# Nanobody design against a MoaD/ThiS family protein

Target, a MoaD/ThiS family protein from Candidatus Lokiarchaeota archaeon: MSKNKVIQKELIKDKIELEKKAENYINIIVKFLSAWPSAIGNDKTINLSVEKGTSIRELLDFFNEKYGDIFSQVRKKIIILLNSQHVTALDGLDTRVREKDKVVMFLPFEGG

Starting nanobody binder, numbered sequentially along the chain: QVQLQESGGGLVQAGGSLRLSCAASGTILEFKAVGWYRQAPGKEREFVATISPFDRTDYADSVKGRFTISRDNAKNTVYLQMNSLKPEDTAVYYCAVSEGIRGTNRDEYAYWGQGTQVTVSS

Computed backbone of the complex, before any changes:
């Protein structure tokens, strides 16, 4: 009797905690368009779950840690579009992403 | 919805080996922290192993050198290779997956599987 009520209470608590965690995350799409180093991949599309309020800078930090020096060497050259708009027309790297946002990242031509 | 399916448990003699699998749907494990926990009867659930989105691994002292966590992103699956099994390893083993890409804190998993029984006889 009291065991059944305790179990039900713990299940409700676990569900509430899971719903609270899910509310703190959003799903975005990230695409590495065109000429990227092979370890990262060309035309790669990734579905990511990130915390609400995640900035473009924080996304770059994540990929920098995941891909290491290959990413860090090109990081300052990356052109970033958020829903087809260049982030420099928004808040730059401090631009925050939202549910179902599409983040396209590509590298410009290198001139001598 | 995220669903996790553990498999590979069973009965094995001491000194033997088992490989547990955690297959996921509704999430991509490549960009998640994934962990293994275990719970023996009458004991609290304890940490066994974790693998970060960056492929950094960590193990409980009791299993270091015997267990190996690994990831197969093509199959969206994480494995726990358990060698040199001891009766003390007898437990229900659970896989757990983080919600987002951040934090590989081994106490902050959002999703848990149903568990798979591992029984090691002497």
């Amino acid at each position: 009797m009291s065991k059944n009520k305790v179990i039900q209470k713990e299940l409700i608590k676990d569900k509430i905690e899971l719903e609270k965690k899910a509310e703190n995350y959003i799903n975005i799409i990230v695409k590495f368009l065109s000429a990227w180093p092979s370890a990262i991949g060309n035309d790669k599309t990734i579905n990511l779950s990130v915390e609400k309020g995640t900035s473009i800078r924080e996304l770059l930090d994540f990929f920098n840690e995941k891909y290491g020096d290959i990413f860090s060497q090109v990081r300052k050259k990356i052109i970033i579009l958020l829903n087809s708009q260049h982030v420099t027309a928004l808040d730059g790297l401090d631009t925050r992403v939202r549910e179902k946002d599409k983040v396209v990242m590509f590298l410009p031509f290198e001139g001598g | 919805q995220v669903q996790l399916q553990e498999s590979g448990g069973g009965l094995v003699q001491a000194g033997g080996s088992l490989r547990l699998s955690c297959a996921a749907s509704g999430t991509i494990l490549e960009f998640k922290a994934v962990g293994w926990y275990r719970q023996a009867p009458g004991k609290e659930r304890e940490f066994v192993a974790t693998i970060s989105p960056f492929d950094r691994t960590d193990y409980a002292d009791s299993v270091k050198g015997r267990f190996t966590i690994s990831r197969d992103n093509a199959k969206n699956t994480v494995y726990l290779q358990m060698n040199s099994l001891k009766p003390e390893d007898t437990a229900v083993y659970y896989c757990a997956v983080s919600e987002g890409i951040r934090g590989t804190n081994r106490d902050e998993y959002a999703y848990w599987g149903q568990g798979t029984q591992v029984t090691v006889s002497s």

All structures and binding effects described here were predicted by computation, not measured.

## 1. Phe31Tyr, Pro53Thr and Phe54Trp

Binder Phe31 (CDR1) packed against target Ile46, Leu48, Phe62 and Lys66, while Pro53 and Phe54 (CDR2) lay on the helix carrying Phe62 and Lys66. With all three changed, binding was predicted to weaken greatly. No reliable binding mode emerged, and no single change could be blamed.

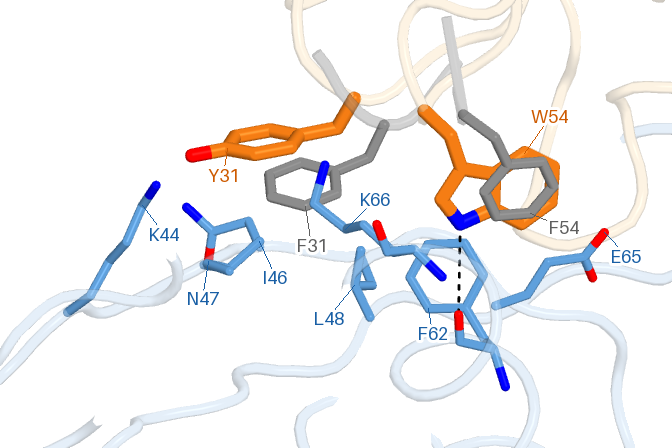
Phe31Tyr and Phe54Trp near target Ile46, Leu48, Phe62 and Lys66, with old side chains gray, new ones orange and target residues blue. The close-ups each come from a single predicted structure, whose polar contacts are dashed; a bond that most other predictions lack is treated as absent in the text.

## 2. Pro53Ile and Glu99Thr

Binder Pro53 touched target Phe62 and made a backbone hydrogen bond to Lys66; Glu99 (CDR3) rested on target Tyr25 and made one to Ser49. The variant was predicted to bind far more weakly than the running best, still the starting design. It could not be placed confidently, leaving the cause unresolved.

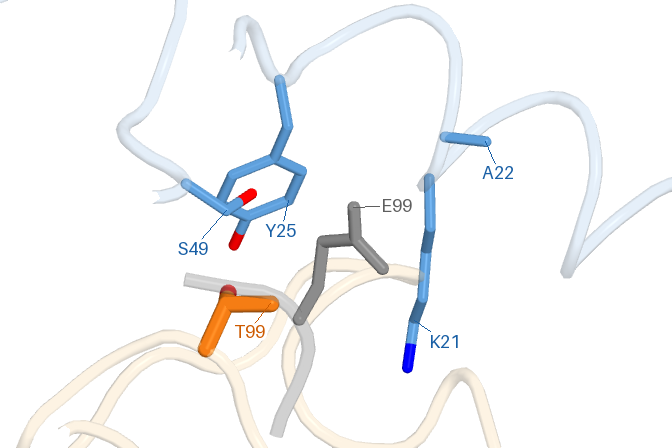
Glu99Thr, laid onto the earlier design's pose, with target Lys21, Ala22, Tyr25 and Ser49.

## 3. Glu99Leu

This step changed only binder Glu99, the acidic residue against target Tyr25. Introducing leucine raised the predicted affinity, and the change was kept. Leu99 gave up the Ser49 hydrogen bond but packed against target Lys21, Ala22 and Tyr25, while binder Tyr111 reached target Leu18. A nonpolar side chain probably suited this patch better than a carboxylate, which is costly to remove from water.

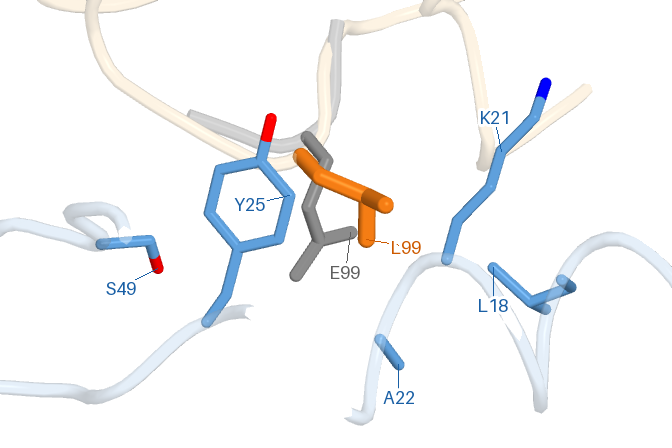
Glu99Leu with target Leu18, Lys21, Ala22, Tyr25 and Ser49.

## 4. Arg102Pro

Binder Arg102 (CDR3) had no persistent contact with the target. The proline variant performed worse in prediction than the running best. Pro102 only grazed target Tyr25 and Glu51. The contacts did not explain the loss, although proline may have constrained the loop, and it removed a positive charge near acidic target residues.

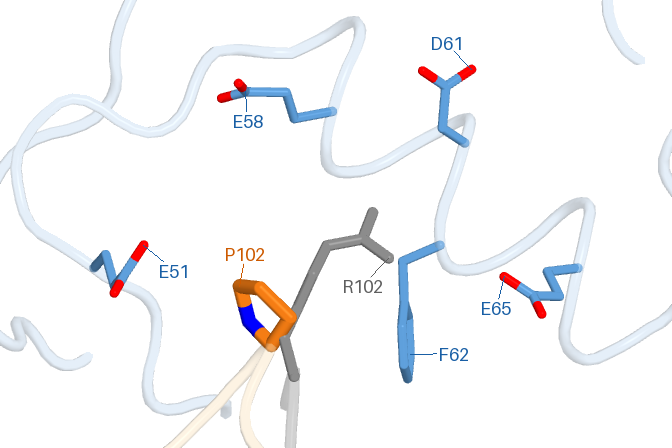
Arg102Pro with target Glu51, Glu58, Asp61, Phe62 and Glu65.

## 5. Phe31Tyr and Ile101Gly

Binder Phe31 and Ile101 (CDR3) both touched target Phe62; Ile101 also packed on target Val50 and paired its backbone with Ser49. When both changes were applied, modelled binding weakened. The binder adopted a different pose, in which Gly101 made no lasting contact and Tyr31 lost Phe62 but took over the Ser49 pairing. Removing a hydrophobic anchor at 101 was a plausible cause, though it was not tested alone.

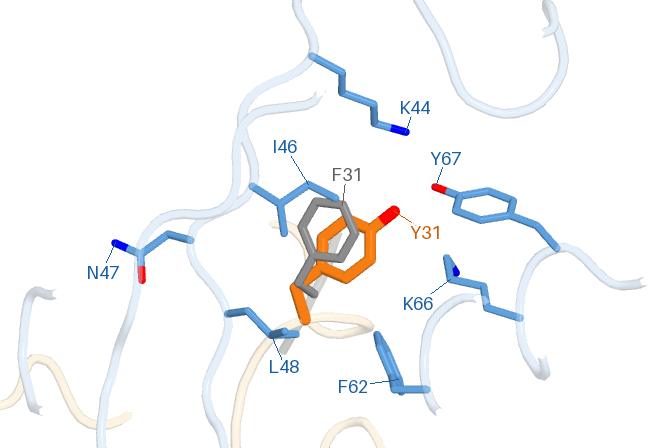
Phe31Tyr with target Ile46, Leu48, Phe62, Lys66 and neighbouring residues.

## 6. Arg56Tyr

Binder Arg56 (CDR2) formed a salt bridge with target Glu65. The tyrosine variant and the running best were predicted to bind about equally, and the change was not kept. Tyr56 merely brushed Glu65, suggesting that the salt bridge contributed little, as is common for ion pairs exposed to water.

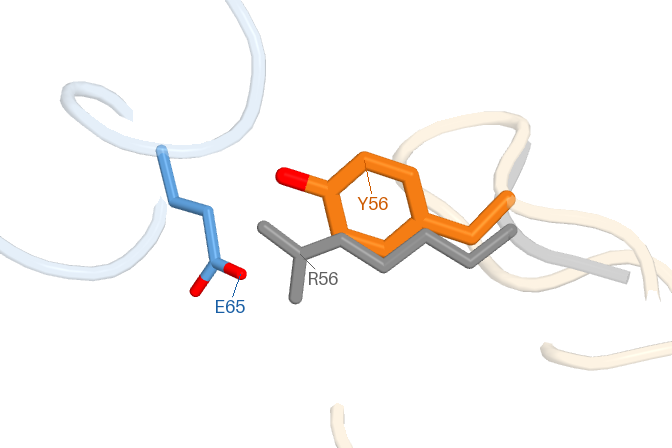
Arg56Tyr with target Glu65.

## 7. Glu108Arg

Binder Glu108 (CDR3) made only marginal contact with target Tyr25. Reversing its charge raised the computed affinity, and this variant became the running best. Arg108 had no stable target contact, so direct interactions did not account for the gain. Longer-range electrostatics or an effect on loop shape may have contributed.

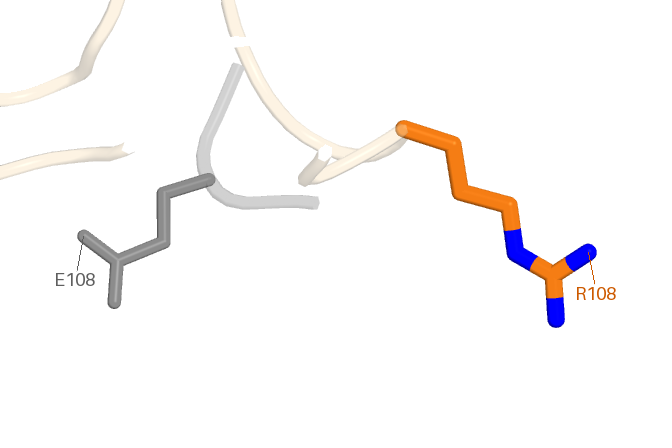
Glu108Arg, with the old binder laid onto the new pose and no target residue close enough to be drawn.

## 8. Phe54Tyr, Ile101Phe and Asp107Ser

Binder Phe54 packed on target Phe62, Glu65 and Lys66, Ile101 on Val50 and Phe62, and Asp107 (CDR3) lightly touched Lys21. The triple variant was predicted to perform far worse than the running best. No dependable pose was found. The larger side chains at 54 and 101 may have crowded the interface, but their effects were not separated.

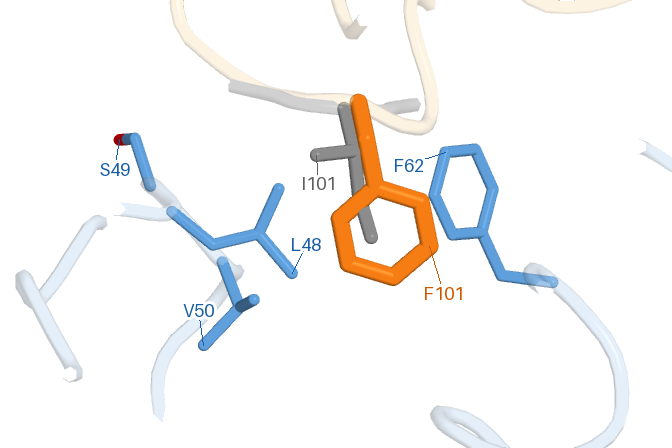
Ile101Phe with target Leu48, Ser49, Val50 and Phe62.

## 9. Phe54Leu

The ring of binder Phe54 lay against target Phe62, Glu65 and Lys66. With leucine in its place, binding was expected to weaken sharply. Leu54 touched the same residues; binder Arg56 lost its salt bridge to target Glu65, and binder Glu30 gained one to Lys66. These shifts hardly explained so large a loss. In this pose, a flat ring may have fitted against target Phe62 better than a branched chain.

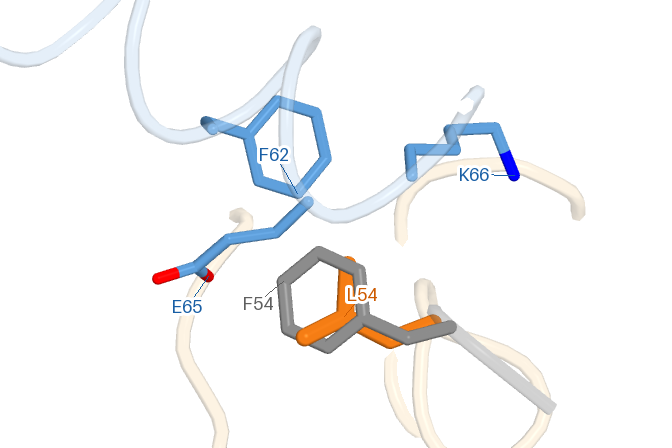
Phe54Leu with target Phe62, Glu65 and Lys66.

## 10. Ile28Thr, Lys32Asn and Pro53Val

In CDR1, binder Ile28 and Lys32 only skimmed target Asn47 and Ser49, respectively, while Pro53 sat against target Phe62. The variant was predicted to bind more tightly than the running best, and all three changes were carried forward.

The pose shifted. Thr28 packed on target Ile46 and hydrogen-bonded to the Asn47 backbone through both its main chain and its hydroxyl. Val53 packed on Phe62 and Lys66, and Asn32 made no regular contact. Binder Phe31 gained target Lys44 and Tyr67, whereas Phe54 left Phe62 and the Arg56 salt bridge was lost. Threonine is well suited to bonding with a strand edge, but the gain could be credited only to the set.

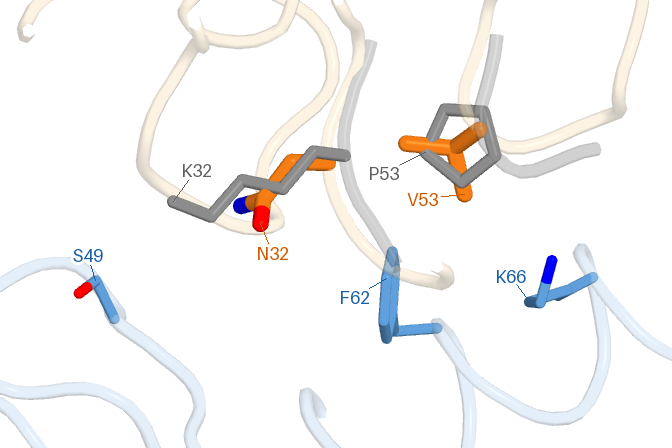
Pro53Val and Lys32Asn with target Ser49, Phe62 and Lys66.

## 11. Thr28Val and Phe31Ile

Binder Thr28 bonded to the backbone of target Asn47, and Phe31 nestled among target Lys44, Ile46, Leu48, Phe62, Phe63, Lys66 and Tyr67. Introducing both changes greatly lowered the predicted affinity. The complex could not be modelled with confidence. Valine lacks threonine's hydroxyl and isoleucine lacks the aromatic ring, and either loss could have mattered.

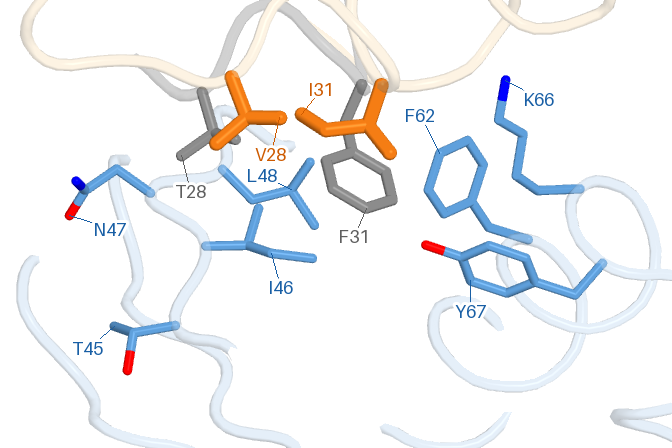
Phe31Ile and Thr28Val with target Ile46, Asn47, Leu48, Phe62 and neighbouring residues.

## 12. Phe54Ile, Leu99Thr and Gly100Ser

Binder Phe54 now touched target Glu65 and Lys66, Leu99 packed on Tyr25 and Ser49, and Gly100 paired its backbone with Ser49. The variant performed on par with the running best in prediction and was not adopted.

Ile54 retained Lys66 and Thr99 retained Tyr25, but Ser100 lost the pairing, and CDR3 lost hydrogen bonds to target Glu51. New contacts from binder Thr27 to target Ser49 and binder Ala110 to target Tyr25 may have compensated. The ring at 54 perhaps mattered less once it had left Phe62.

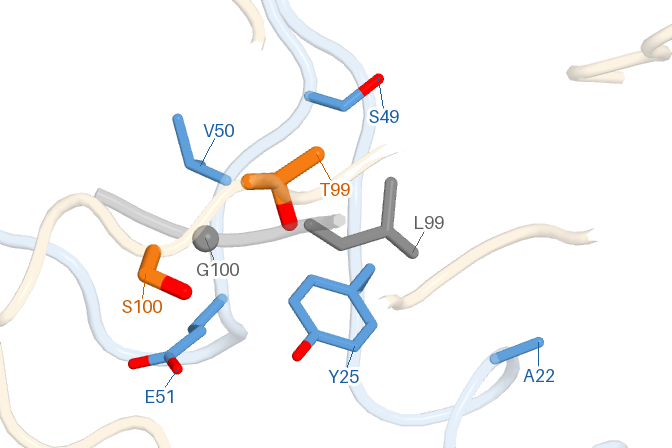
Leu99Thr and Gly100Ser with target Ala22, Tyr25, Ser49, Val50 and Glu51.

## 13. Tyr109Trp and Ala110Leu

Binder Tyr109 and Ala110, late in CDR3, each made only glancing contact with target Leu18. When both were enlarged, predicted binding strengthened, and the pair was retained.

Trp109 remained peripheral, but Leu110 packed on target Lys21 and Tyr25. Binder Asp107 also settled against both and hydrogen-bonded to Tyr25, while binder Asn105 and Arg106 lost interactions with target Glu51, Phe62 and Glu65. Better coverage of the Tyr25 patch was the likely benefit, although neither change was isolated.

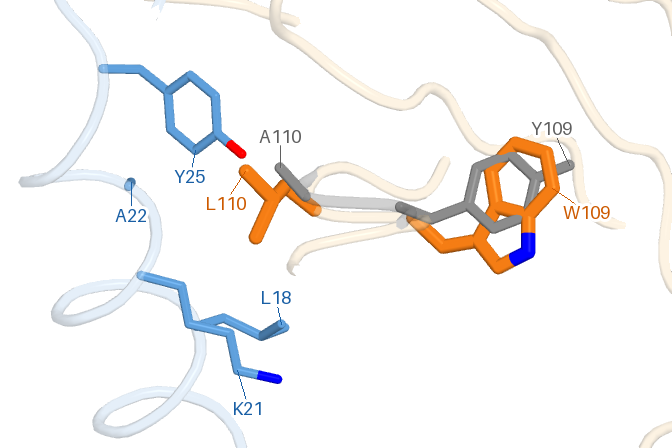
Ala110Leu and Tyr109Trp with target Leu18, Lys21, Ala22 and Tyr25.

## 14. Phe31Tyr, Arg102Tyr and Asp107Leu

Binder Phe31 filled its pocket and Asp107 bonded to target Tyr25. Arg102 by now formed a salt bridge with target Glu58 and hydrogen bonds to Glu51 and Gly53. The variant was computed to bind far more weakly than the running best.

Tyr31 kept the pocket contacts and added hydrogen bonds to target Lys44 and Tyr67. However, Tyr102 only packed on Glu58, Leu107 disengaged, and binder Val53 and Ile101 lost contacts. The lost polar interactions in CDR3 may have outweighed any benefit at 31.

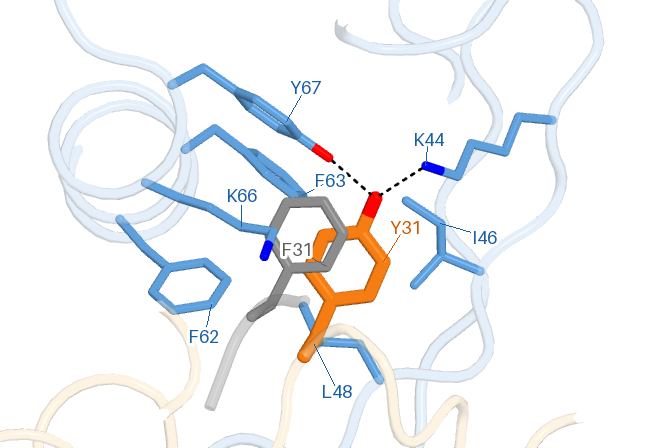
Phe31Tyr with target Lys44, Ile46, Leu48, Phe62, Phe63, Lys66 and Tyr67.

## 15. Leu99Met and Arg102Ile

Binder Leu99 packed on target Tyr25 and Ser49, and Arg102 engaged target Glu51, Gly53 and Glu58. Introducing these changes lowered the modelled affinity by a large margin. Met99 kept the same partners, whereas Ile102 traded its polar interactions for packing on target Leu59 and Phe62. Binder Gly100 also lost its pairing with target Ser49, and Ile101 its contact with Leu48. This implicated the loss of arginine, without proving it.

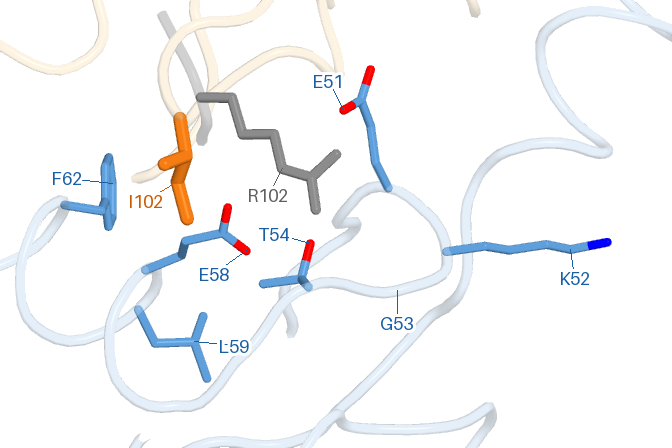
Arg102Ile with target Glu51, Gly53, Glu58, Leu59, Phe62 and neighbouring residues.

## 16. Thr27Phe and Ile101Lys

Binder Thr27 (CDR1) scarcely reached target Asn47, while Ile101 was lodged among target Leu48, Val50, Thr54, Glu58, Leu59 and Phe62. The variant was predicted to perform much worse than the running best. The pose changed, and neither new residue held a target contact. A charged lysine was probably a poor match for that largely hydrophobic site, though Phe27 may have contributed.

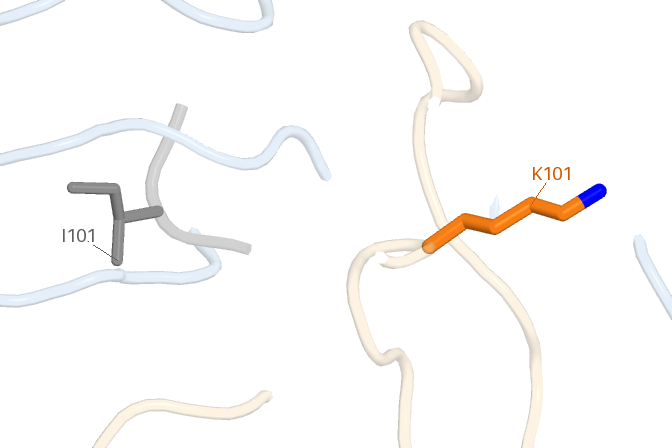
Ile101Lys, with the old binder laid onto the new pose and no target residue close enough to be drawn.

## 17. Thr27Asp and Thr28Phe

Binder Thr27 lay at the margin, while Thr28 packed on target Ile46 and bonded to Asn47. With both replaced, binding was expected to weaken. Asp27 grazed target Thr45, Ile46 and Asn47, Phe28 lost contact, and binder Glu30 and Phe31 each lost partners. Binder Phe54 regained target Phe62 and Arg56 its salt bridge, but this apparently did not offset the loosening of CDR1.

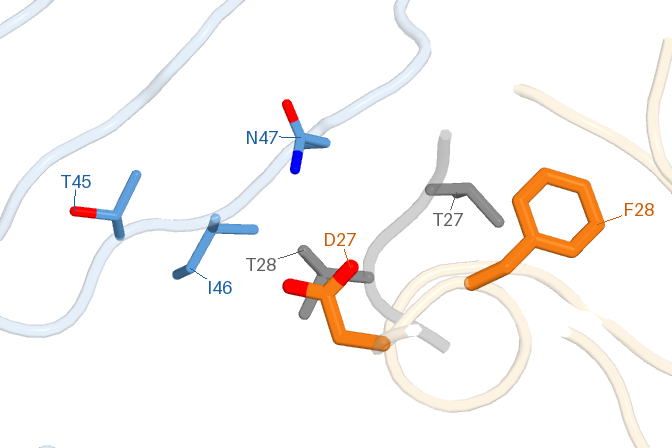
Thr28Phe and Thr27Asp with target Thr45, Ile46 and Asn47.

## Final design and target preferences

The best design, from step 13, carried Ile28Thr, Lys32Asn, Pro53Val, Glu99Leu, Glu108Arg, Tyr109Trp and Ala110Leu. It had a confidently modelled interface and was predicted to bind far better than the starting nanobody.

Final sequence: QVQLQESGGGLVQAGGSLRLSCAASGTTLEFNAVGWYRQAPGKEREFVATISVFDRTDYADSVKGRFTISRDNAKNTVYLQMNSLKPEDTAVYYCAVSLGIRGTNRDRWLYWGQGTQVTVSS

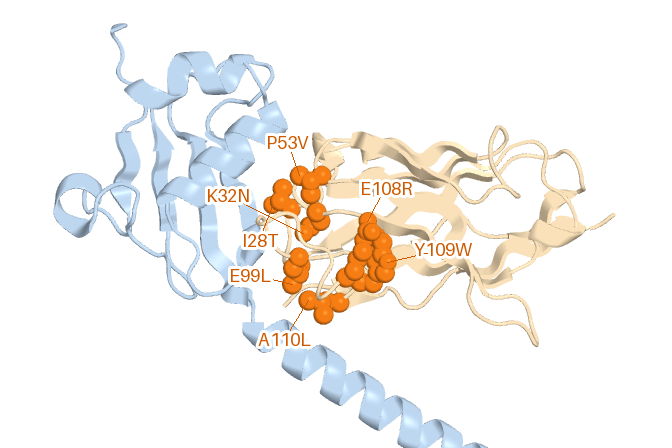
The whole final complex, with the target pale blue, the binder pale orange and side chains that differ from the start shown as orange spheres.

The predictions favored hydrophobic anchors between the target's Ile46–Val50 strand and its Phe62 helix: phenylalanine at binder position 31 and isoleucine at 101, with Val53 and Phe54 against the helix. Along the strand, they favored hydrogen bonds from binder Thr28 to target Asn47 and from Gly100 to Ser49. Around target Lys21 and Tyr25, they favored leucines at binder positions 99 and 110, supported by Asp107. Arginine was preferred at binder position 102, facing target Glu51 and Glu58, and at 108 for reasons that remained unclear. The salt bridge from binder Arg56 appeared dispensable.

The clearest choices to avoid were glutamate at 99 or 108, proline at 102 and, in the earlier pose, leucine at 54. Every variant that replaced Phe31, Ile101 or the newly gained Thr28 was also predicted to bind more weakly, although always in combination with other changes.